A binder to this site on a Cytophagia thioredoxin has to match a chemically mixed surface. A helix, stretches of strand and the loops between them present acidic and basic side chains, exposed backbone groups and a few hydrophobic patches. Polar groups that get covered lose their water, and new hydrogen bonds or close packing must repay that cost.

Target sequence: MTPINTTPSTVLILFYQTVGIEQCAVFEQLKAQFSNQAKFIMVEVGHNPEVANSFEINTATLPTIVEINNGKETWRHMGAFETNDMIQHLAGFHGQDMMYA

Starting antibody Fv: VH: EVQLVQSGAEVKKPGASVKVSCKASGYSFLPYYSHWVRQAPGQGLEWMGRIFGYNGETNYAQKFQGRVTMTRDTSISTAYMELSRLRSDDTAVYYCARIGGAYWGQGTLVTVSS VL: QSVLTQPPSVSEAPRQRVTISCSGSSSNIGVKFVHWYQQLPGKAPKLLIYYDDLRAAGVSDRFSGSKSGTSASLAISGLQSEDEADYYCAAWDSSLNEKVFGGGTKLTVL

Here is the predicted structure of the unmutated complex.
């Protein structure tokens, strides 16, 4: 679902390989907390090789998170991630109250 | 802002090699491929290959296999393309591109003349 | 000879609509996303359309992409003189394991 044409949204895409419960759980936790601010999409690369190839995902850097704002890729993270680091990224760069909570 | 800044124009004799650099800024270097594309005068775009920032893995177009070497220096966010055994038909503008072709360098003219 | 086939040139009057075709095969356009680039004279290429039909940041909604089978099209409506450029389609080719470009189409706005 695309955002309303006057209010572009942020999309976060998690590219991952093999079920990693901890990393998927972290991403789901972020989704639950930030679903009003961003769309969260999970892509398992083995089942979705064309999507992964189109984003030029390399398996050496999985898990990879891609951030898209207004249709433009603005950030990419490679490797394992922790909840607090991702919360700070989502709040601090964009001026959210997460830094004060 | 993403910027790709390439090294300056070069004039080479047939049989020589040329090494073109592409320095990236404004985005992380490691999680992206750098692509190399050339354009001979009055001709279209021709893909030469790509290199992954993190581990240096490459894919080369078959036409250039054996003559092209792509490397990178992650400490200065720079990709390199070296083309050996130059011929007059290697005269072209050489471009680097990143992030699925969303960003392109300014191009580097390489002239091969006898 | 290009793996992807484009007409060498197209022309159309200002404010009209033009389409630029890109014909490929089942090893590229049929299974891979198509990207479109604009190249103004003397400039580096610029991404217009990615993933078949998505406009790159800052690209006017006068530009649109579409794909059917092994062919893709770039449409430009409301033609303006600044649209005069060379236009290239591109896709990954799974048989060659390479990115391939069309031969390019020169657009003239009369």
């Amino acid at each position: 679902m695309t955002p309303i044409n006057t209010t572009p949204s942020t999309v976060l895409i998690l590219f991952y390989q093999t079920v990693g419960i901890e990393q998927c759980a972290v991403f789901e936790q972020l989704k639950a907390q930030f679903s009003n601010q961003a769309k969260f999409i999970m892509v398992e690369v083995g089942h979705n090789p064309e999507v992964a190839n189109s984003f030029e995902i390399n398996t050496a850097t999985l898990p990879t998170i891609v951030e898209i704002n207004n249709g433009k890729e603005t950030w990419r993270h490679m490797g394992a991630f922790e909840t607090n680091d991702m919360i700070q990224h989502l709040a601090g760069f964009h001026g959210q109250d997460m830094m004060y909570a | 802002e993403v910027q790709l800044v390439q090294s300056g124009a070069e004039v080479k004799k047939p049989g020589a090699s040329v090494k073109v650099s592409c320095k990236a800024s404004g985005y992380s270097f490691l999680p992206y491929y750098s692509h190399w594309v050339r354009q001979a005068p009055g001709q279209g775009l021709e893909w030469m290959g790509r290199i992954f920032g993190y581990n240096g893995e490459t894919n080369y177009a078959q036409k250039f296999q054996g003559r092209v070497t792509m490397t990178r220096d992650t400490s200065i966010s720079t990709a390199y393309m070296e083309l050996s055994r130059l011929r007059s038909d290697d005269t072209a503008v050489y471009y680097c591109a990143r992030i699925g072709g969303a960003y392109w360098g300014q191009g580097t003219l390489v002239t091969v003349s006898s | 000879q290009s793996v992807l086939t484009q007409p060498p040139s197209v022309s159309e009057a200002p404010r009209q609509r033009v389409t630029i075709s890109c014909s490929g095969s089942s090893s590229n356009i049929g299974v891979k996303f198509v990207h479109w680039y604009q190249q103004l004279p003397g400039k580096a290429p610029k991404l217009l359309i990615y993933y078949d039909d998505l406009r790159a940041a800052g690209v006017s909604d006068r530009f649109s992409g579409s794909k059917s089978g092994t062919s893709a099209s770039l449409a430009i409506s409301g033609l303006q003189s600044e649209d005069e450029a060379d236009y290239y389609c591109a896709a990954w080719d799974s048989s060659l394991n390479e990115k391939v470009f069309g031969g390019g189409t020169k657009l003239t706005v009369l």

All structures and binding outcomes here are computed predictions, not measurements. Residues are numbered sequentially along each chain, not by an antibody scheme. Each step mutates the reference, meaning the best design so far, and is compared with it.

In the starting design, which is the first reference, the heavy chain covers the target loop from Glu56 to Thr61 and the strand from Lys72 to Met78. The light chain meets the target helix at Glu50, Ser54 and Phe55, and also reaches target Gly71 and Lys72.

Heavy-chain Glu57Tyr is predicted to be strongly unfavorable for binding. The glutamate, in CDR-H2, hydrogen-bonds to target Asn58. A bulky phenol may be unable to stand in for a carboxylate beside that amide, but the variant has no reliable placement on the target from which to judge. The reference is unchanged.

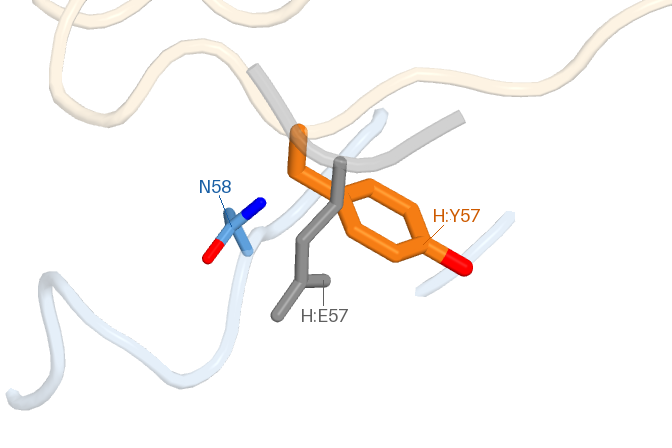
Heavy-chain Glu57Tyr beside target Asn58, with the old side chain in gray, the new one in orange and target residues in blue. Here and below, any dashes link polar atoms that lie close in one sampled model; the text counts only contacts that most of the models share.

The combined substitution heavy-chain Tyr33His + light-chain Tyr51Leu + light-chain Ala57Val greatly reduces predicted affinity for the target. In the reference, heavy-chain Tyr33 of CDR-H1 lies against target Glu56 and hydrogen-bonds to Asn58. In CDR-L2, Tyr51 rests on target Ser54 and Phe55, and Ala57 touches target Lys72. The variant yields no dependable complex, so the loss cannot be assigned to any one mutation. None is kept.

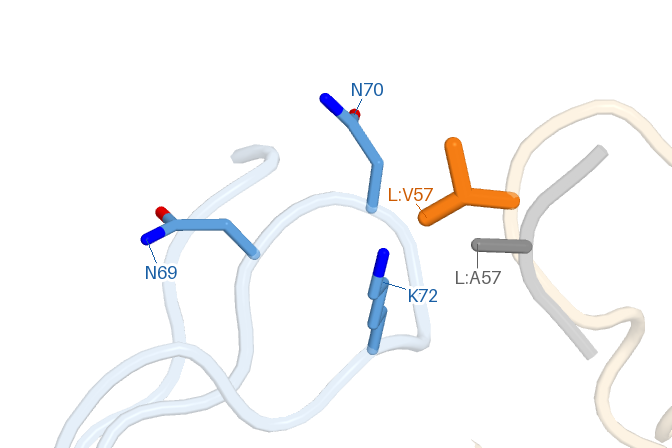
Light-chain Ala57Val with target Asn69, Asn70 and Lys72.

As long as heavy-chain Pro31Gly + light-chain Val31Ala + light-chain Leu96Ile is included, the binder is expected to fall far short of the reference. The CDR-H1 proline sits against target Arg76 and Met78, and its backbone hydrogen-bonds to that arginine. The CDR-L1 valine only grazes target Glu50, and the CDR-L3 leucine has no consistent contact. Glycine removes a packing surface and loosens the backbone, making it a plausible culprit, but it is not tested alone and the variant's binding mode is uncertain. The set is dropped.

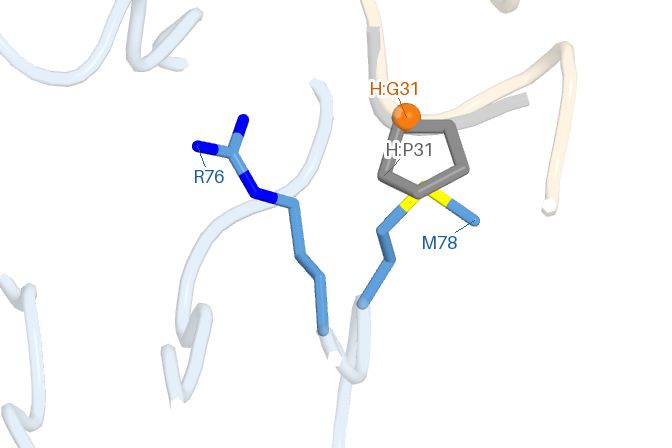
Heavy-chain Pro31Gly with target Arg76 and Met78.

Our model suggests that heavy-chain Tyr33His on its own severely hinders recognition of the target. The tyrosine's contacts with target Glu56 and Asn58 give way to a complex that cannot be placed with confidence. The smaller, more polar imidazole may be a poor replacement for a six-membered ring against Glu56. This mutation could account for the earlier loss in combination, though that does not clear its light-chain companions. Tyrosine stays.

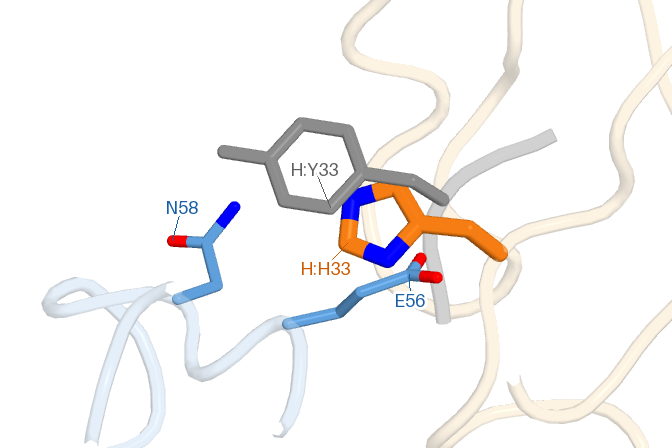
Heavy-chain Tyr33His with target Glu56 and Asn58.

As for heavy-chain Tyr32Thr, the binder is predicted to hold the target far more loosely. This CDR-H1 tyrosine hydrogen-bonds to target Glu73 and lies against both Glu73 and Arg76. Threonine retains a hydroxyl but probably lacks the reach and flat face to serve both partners. No trustworthy binding mode emerges, and the reference stands.

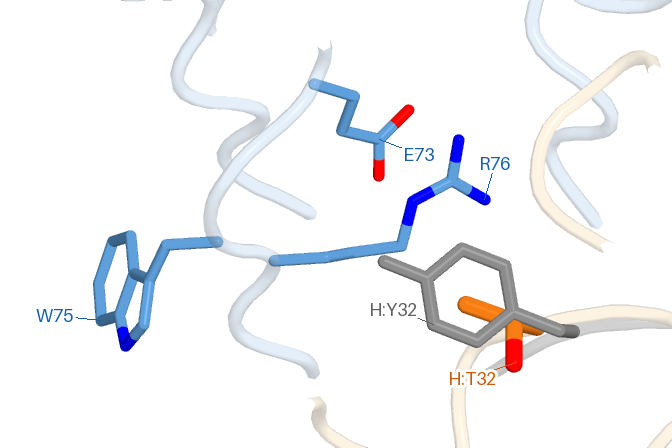
Heavy-chain Tyr32Thr with target Glu73, Trp75 and Arg76.

Assuming the binder acquires heavy-chain Tyr32Gly, the modelled complex is much less stable. Glycine offers neither the ring that covers target Glu73 and Arg76 nor a hydrogen-bonding side chain, and it may also make CDR-H1 more flexible. The variant's contacts cannot be established, and it is discarded.

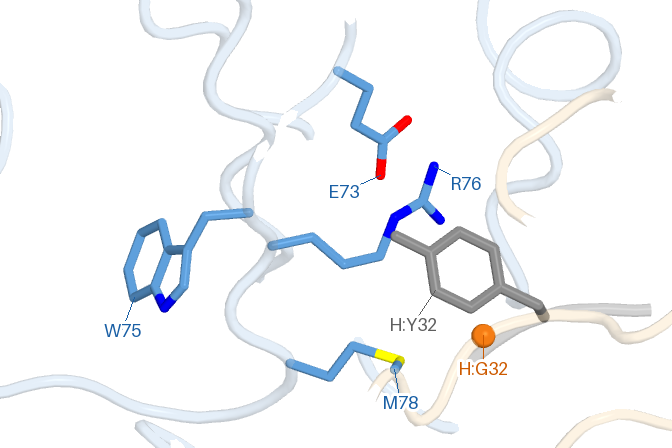
Heavy-chain Tyr32Gly with target Glu73, Trp75, Arg76 and Met78.

Heavy-chain Tyr32Trp is computed to be highly unfavorable for binding. Tryptophan is aromatic, but it is larger and holds its hydrogen-bond donor in a different place, and again the binder finds no convincing position. Together, the three replacements suggest that target Glu73 and Arg76 call for tyrosine's particular combination of ring size and terminal hydroxyl. The starting design remains the reference.

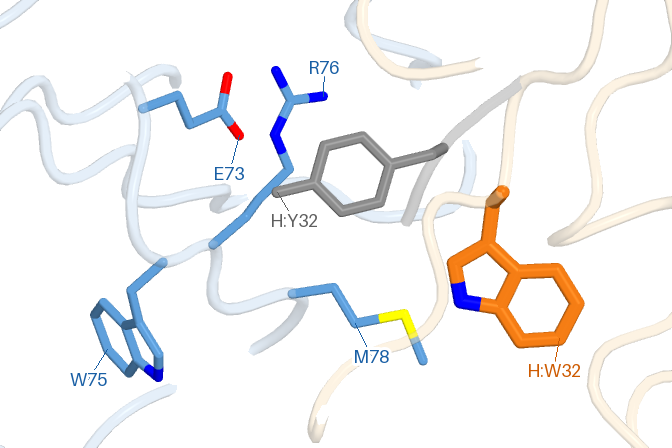
Heavy-chain Tyr32Trp, laid onto the earlier design's pose, with target Glu73, Trp75, Arg76 and Met78.

The light-chain Lys32Phe substitution enhances predicted affinity for the target. The CDR-L1 lysine lies along target Glu50 and forms a salt bridge with it, whereas phenylalanine rests on both Glu50 and Asn53 of the helix. Nearby, light-chain Val31 settles against target Glu50 and light-chain Trp92 against target Asn53. Light-chain Tyr50 gains a hydrogen bond to the backbone of target Lys72, while heavy-chain Arg50 loses its salt bridge to target Glu56. Exposed ion pairs compete with water and often contribute little, so broader packing plausibly outweighs their loss. This variant becomes the reference.

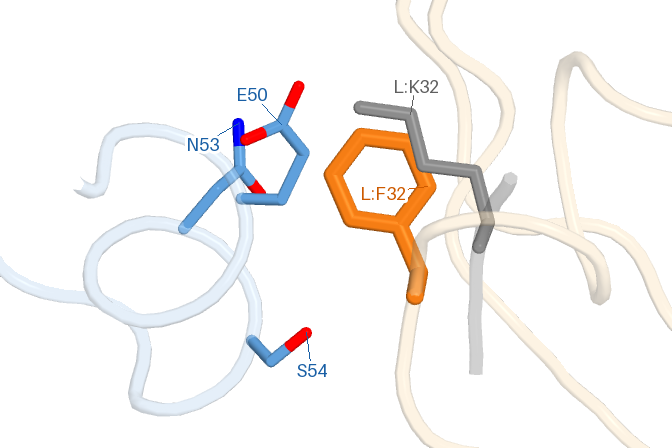
Light-chain Lys32Phe with target Glu50, Asn53 and Ser54.

With heavy-chain Tyr54Lys included, the binder is expected to track the reference closely. The CDR-H2 tyrosine spans target Ala60, Thr61 and Met78, while lysine reaches only Thr61. Neighboring heavy-chain Asn55 now touches target Ala60 and hydrogen-bonds to target Asn58, which may make up the difference. The mutation is not adopted.

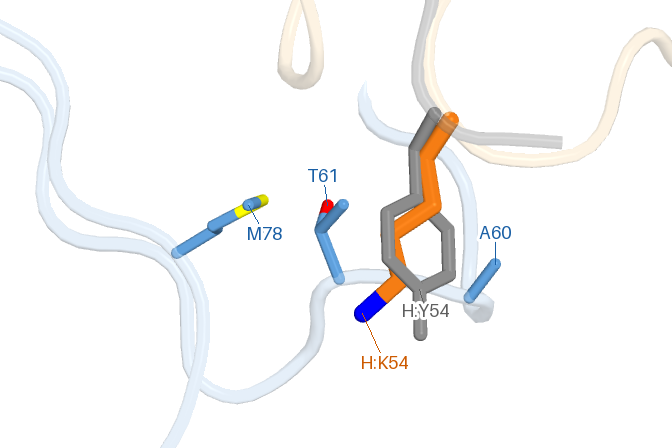
Heavy-chain Tyr54Lys with target Ala60, Thr61 and Met78.

Our model suggests that light-chain Tyr50Asn enhances recognition of the target. This framework tyrosine leans on target Gly71 and hydrogen-bonds to the backbone of Gly71 and Lys72. Asparagine keeps only the bond to Gly71, but light-chain Ala57 gains a backbone-to-backbone hydrogen bond with target Asn70, and heavy-chain Ala102 meets target Lys72. The shorter side chain seems to let the binder sit closer to this loop. The variant is the new reference.

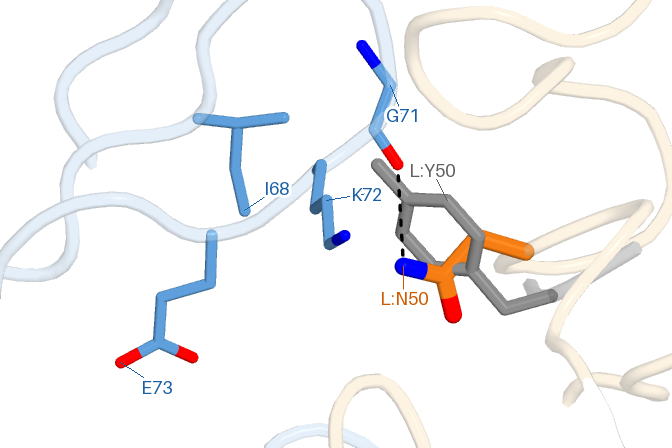
Light-chain Tyr50Asn with target Ile68, Gly71, Lys72 and Glu73.

As for light-chain Phe33Val, predicted binding is far looser. In the reference, this CDR-L1 residue covers target Ser54 and hydrogen-bonds to it through its own backbone. With valine, the binder sits differently on the target, and the residue instead touches target Thr83 and makes a backbone hydrogen bond to Asn84. The ring probably helps hold the light chain on the helix in a way that a small branched side chain cannot. Phenylalanine is retained.

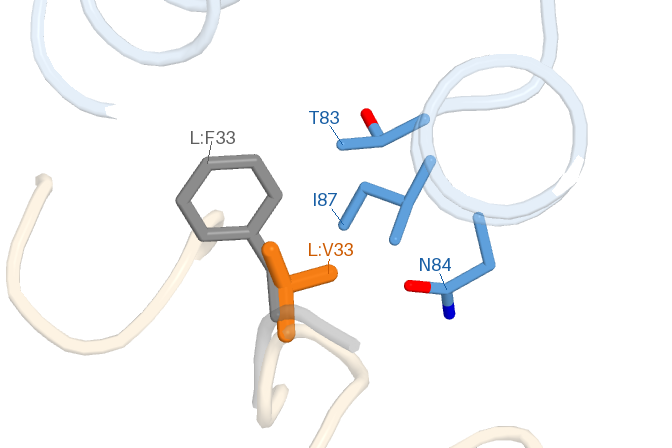
Light-chain Phe33Val, with the old binder laid onto the new pose, near target Thr83, Asn84 and Ile87.

Assuming the binder acquires heavy-chain Tyr27His + Gly100Thr + Gly101Arg, the complex is predicted to be more stable. In CDR-H3, Gly100 only brushes target Glu56, and Gly101 makes no lasting contact. The threonine now fits against target Phe55 and Glu56, while the arginine lies along target Glu73 and Thr74 and hydrogen-bonds to their backbone. In CDR-H1, His27 just reaches target Tyr100, where the old tyrosine has no regular partner. Light-chain Tyr51 gains packing against target Ser54, while heavy-chain Ile99 and Ala102 release target Glu73 and Lys72, respectively.

The new CDR-H3 side chains plausibly fill unused space, and arginine is well suited to donating hydrogen bonds to backbone carbonyls, but this step isolates no single mutation. All three pass into the reference.

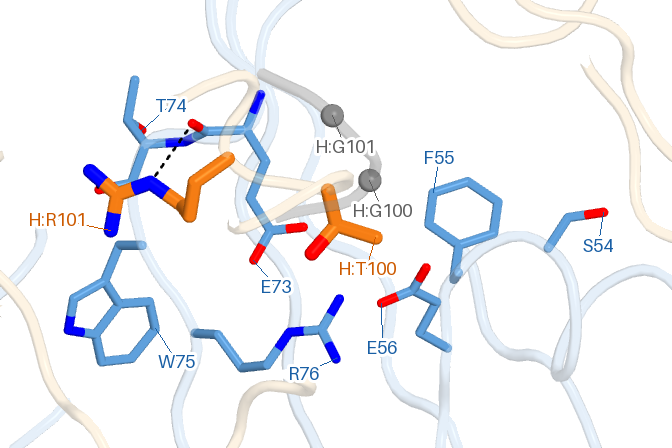
Heavy-chain Gly100Thr + Gly101Arg, with the old binder laid onto the new pose, among target Phe55, Glu56, Glu73, Thr74 and their neighbors.

Heavy-chain Arg50Tyr is predicted to be neutral for binding. Having already lost its salt bridge, this CDR-H2 arginine only skims target Asn53 and Glu56, and tyrosine makes no persistent contact. Heavy-chain Tyr33 gains packing against target Asn58, while heavy-chain Pro31 loses its backbone hydrogen bond to target Arg76. The position appears to contribute little in this design, and the reference keeps arginine.

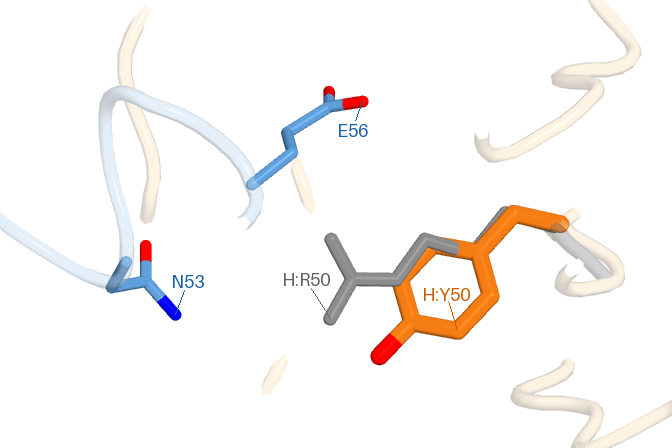
Heavy-chain Arg50Tyr with target Asn53 and Glu56.

The heavy-chain Tyr33Phe substitution is neutral with respect to computed affinity. Phenylalanine still lies against target Glu56 but cannot hydrogen-bond to Asn58. Set beside the large loss with histidine in an earlier design, this suggests that the six-membered ring matters and the hydroxyl is dispensable. The reference does not change.

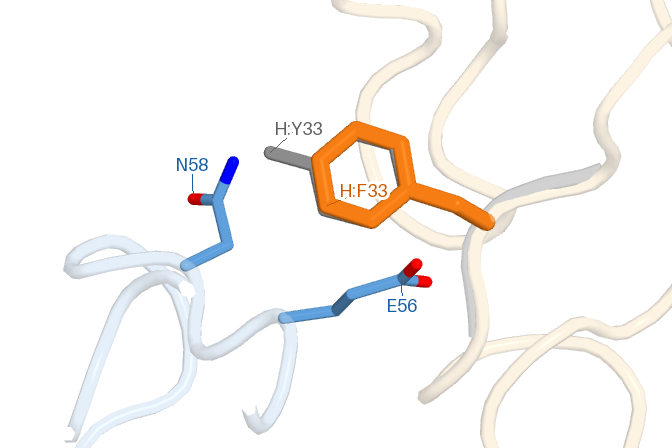
Heavy-chain Tyr33Phe with target Glu56 and Asn58.

As long as it carries heavy-chain His35Lys + light-chain Val31Arg + light-chain Ala57Asn, the binder is expected to underperform the reference. The lysine, in CDR-H1, turns a hydrogen bond with target Glu56 into a salt bridge, and the new arginine trades packing against target Glu50 for another. The asparagine preserves alanine's contacts with target Asn70 and also touches Lys72.

In CDR-H3, Ile99 and Thr100 pick up contacts with target Glu73, but heavy-chain Arg101 loses its packing there and its hydrogen bonds to the backbone of target Glu73 and Thr74. The new ion pairs may not repay that loss and the cost of desolvating their charges, although the individual effects are unresolved. None is carried forward.

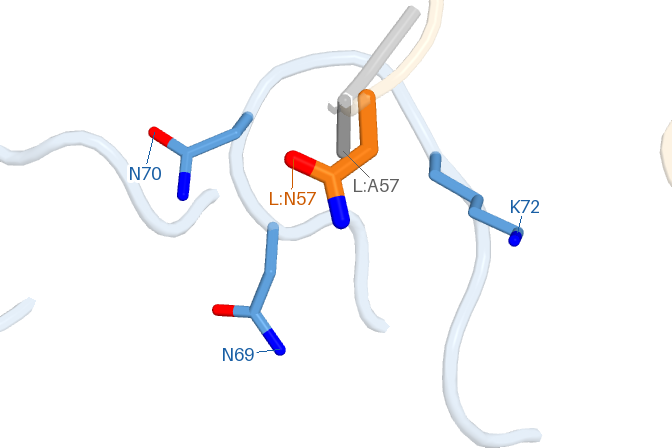
Light-chain Ala57Asn with target Asn69, Asn70 and Lys72.

Our model suggests that heavy-chain His35Lys + heavy-chain Tyr54Ile + light-chain Phe33His greatly hinders recognition of the target. In the reference, the histidine hydrogen-bonds to target Glu56, the tyrosine covers target Ala60, Thr61 and Met78, and the phenylalanine rests on target Val51 and Ser54. The variant's structure is too uncertain to explain the result. The earlier loss with valine makes light-chain position 33 a suspect, but either heavy-chain mutation could contribute. The reference stands.

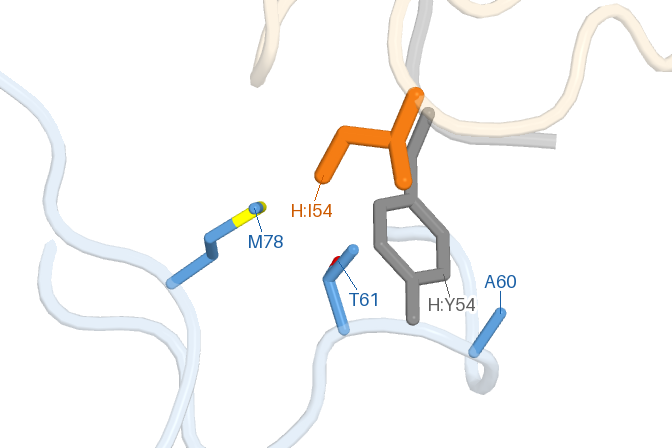
Heavy-chain Tyr54Ile, laid onto the earlier design's pose, with target Ala60, Thr61 and Met78.

As for the reversion light-chain Asn50Tyr, the binder is predicted to hold the target more loosely. Tyrosine keeps the hydrogen bond to the backbone of target Gly71 and adds packing there, and target Lys72 gains contacts with heavy-chain Tyr103 and light-chain Ala57. However, light-chain Leu54 leaves target Gly71, and the backbone bond between light-chain Ala57 and target Asn70 disappears. That bond comes and goes with asparagine, supporting the idea that the smaller residue lets CDR-L2 approach the loop. Asparagine stays.

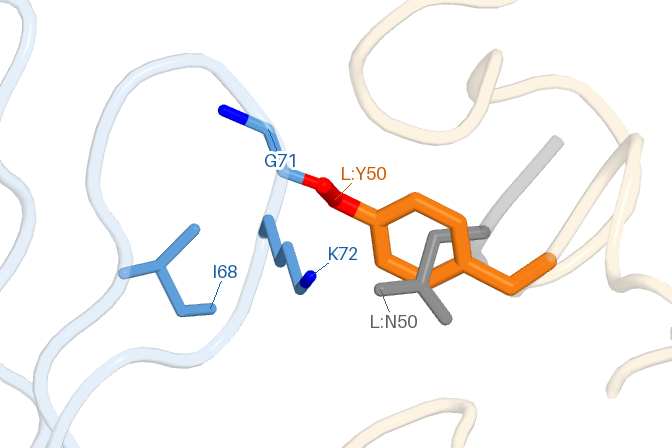
Light-chain Asn50Tyr with target Ile68, Gly71 and Lys72.

The best design overall carries heavy-chain Tyr27His + Gly100Thr + Gly101Arg and light-chain Lys32Phe + Tyr50Asn. It is predicted to bind far better than the starting design, and its interface is modelled with confidence.

Final design: VH: EVQLVQSGAEVKKPGASVKVSCKASGHSFLPYYSHWVRQAPGQGLEWMGRIFGYNGETNYAQKFQGRVTMTRDTSISTAYMELSRLRSDDTAVYYCARITRAYWGQGTLVTVSS VL: QSVLTQPPSVSEAPRQRVTISCSGSSSNIGVFFVHWYQQLPGKAPKLLINYDDLRAAGVSDRFSGSKSGTSASLAISGLQSEDEADYYCAAWDSSLNEKVFGGGTKLTVL

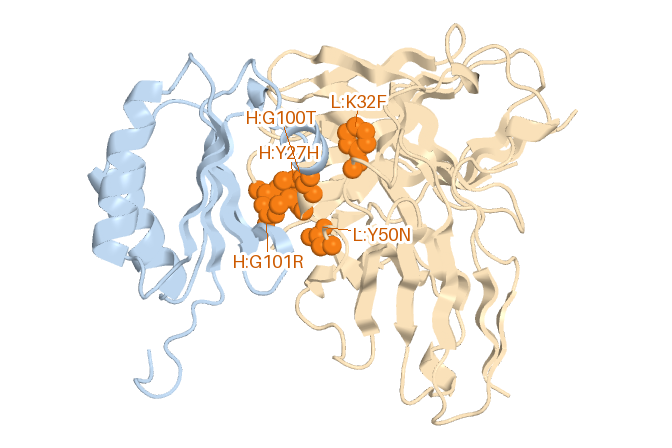
The whole final complex, with the target in pale blue, the binder in pale orange and side chains that differ from the start as orange spheres.

Against this target, the predictions favor well-fitted aromatic rings and hydrogen bonds to exposed backbone. In the heavy chain, they favor tyrosine at position 32 against target Glu73 and Arg76, and tyrosine or phenylalanine at 33 against target Glu56. They also support keeping heavy-chain Glu57 beside target Asn58 and, on evidence from combined mutations only, heavy-chain Pro31, His35, Thr100 and Arg101, with that arginine reaching the strand backbone. Heavy-chain positions 50 and 54 look more permissive, accepting tyrosine and lysine, respectively.

In the light chain, the predictions favor phenylalanines at 32 and 33 over the target helix, and a compact hydrogen-bonding asparagine at 50 beside the target's Asn70 and Gly71 loop. They disfavor smaller or larger replacements for heavy-chain Tyr32, histidine at heavy-chain 33, valine at light-chain 33, and a bulky tyrosine at heavy-chain 57 or light-chain 50. They also give no reason to pursue salt bridges with target Glu50 and Glu56 at the expense of packing or backbone hydrogen bonds.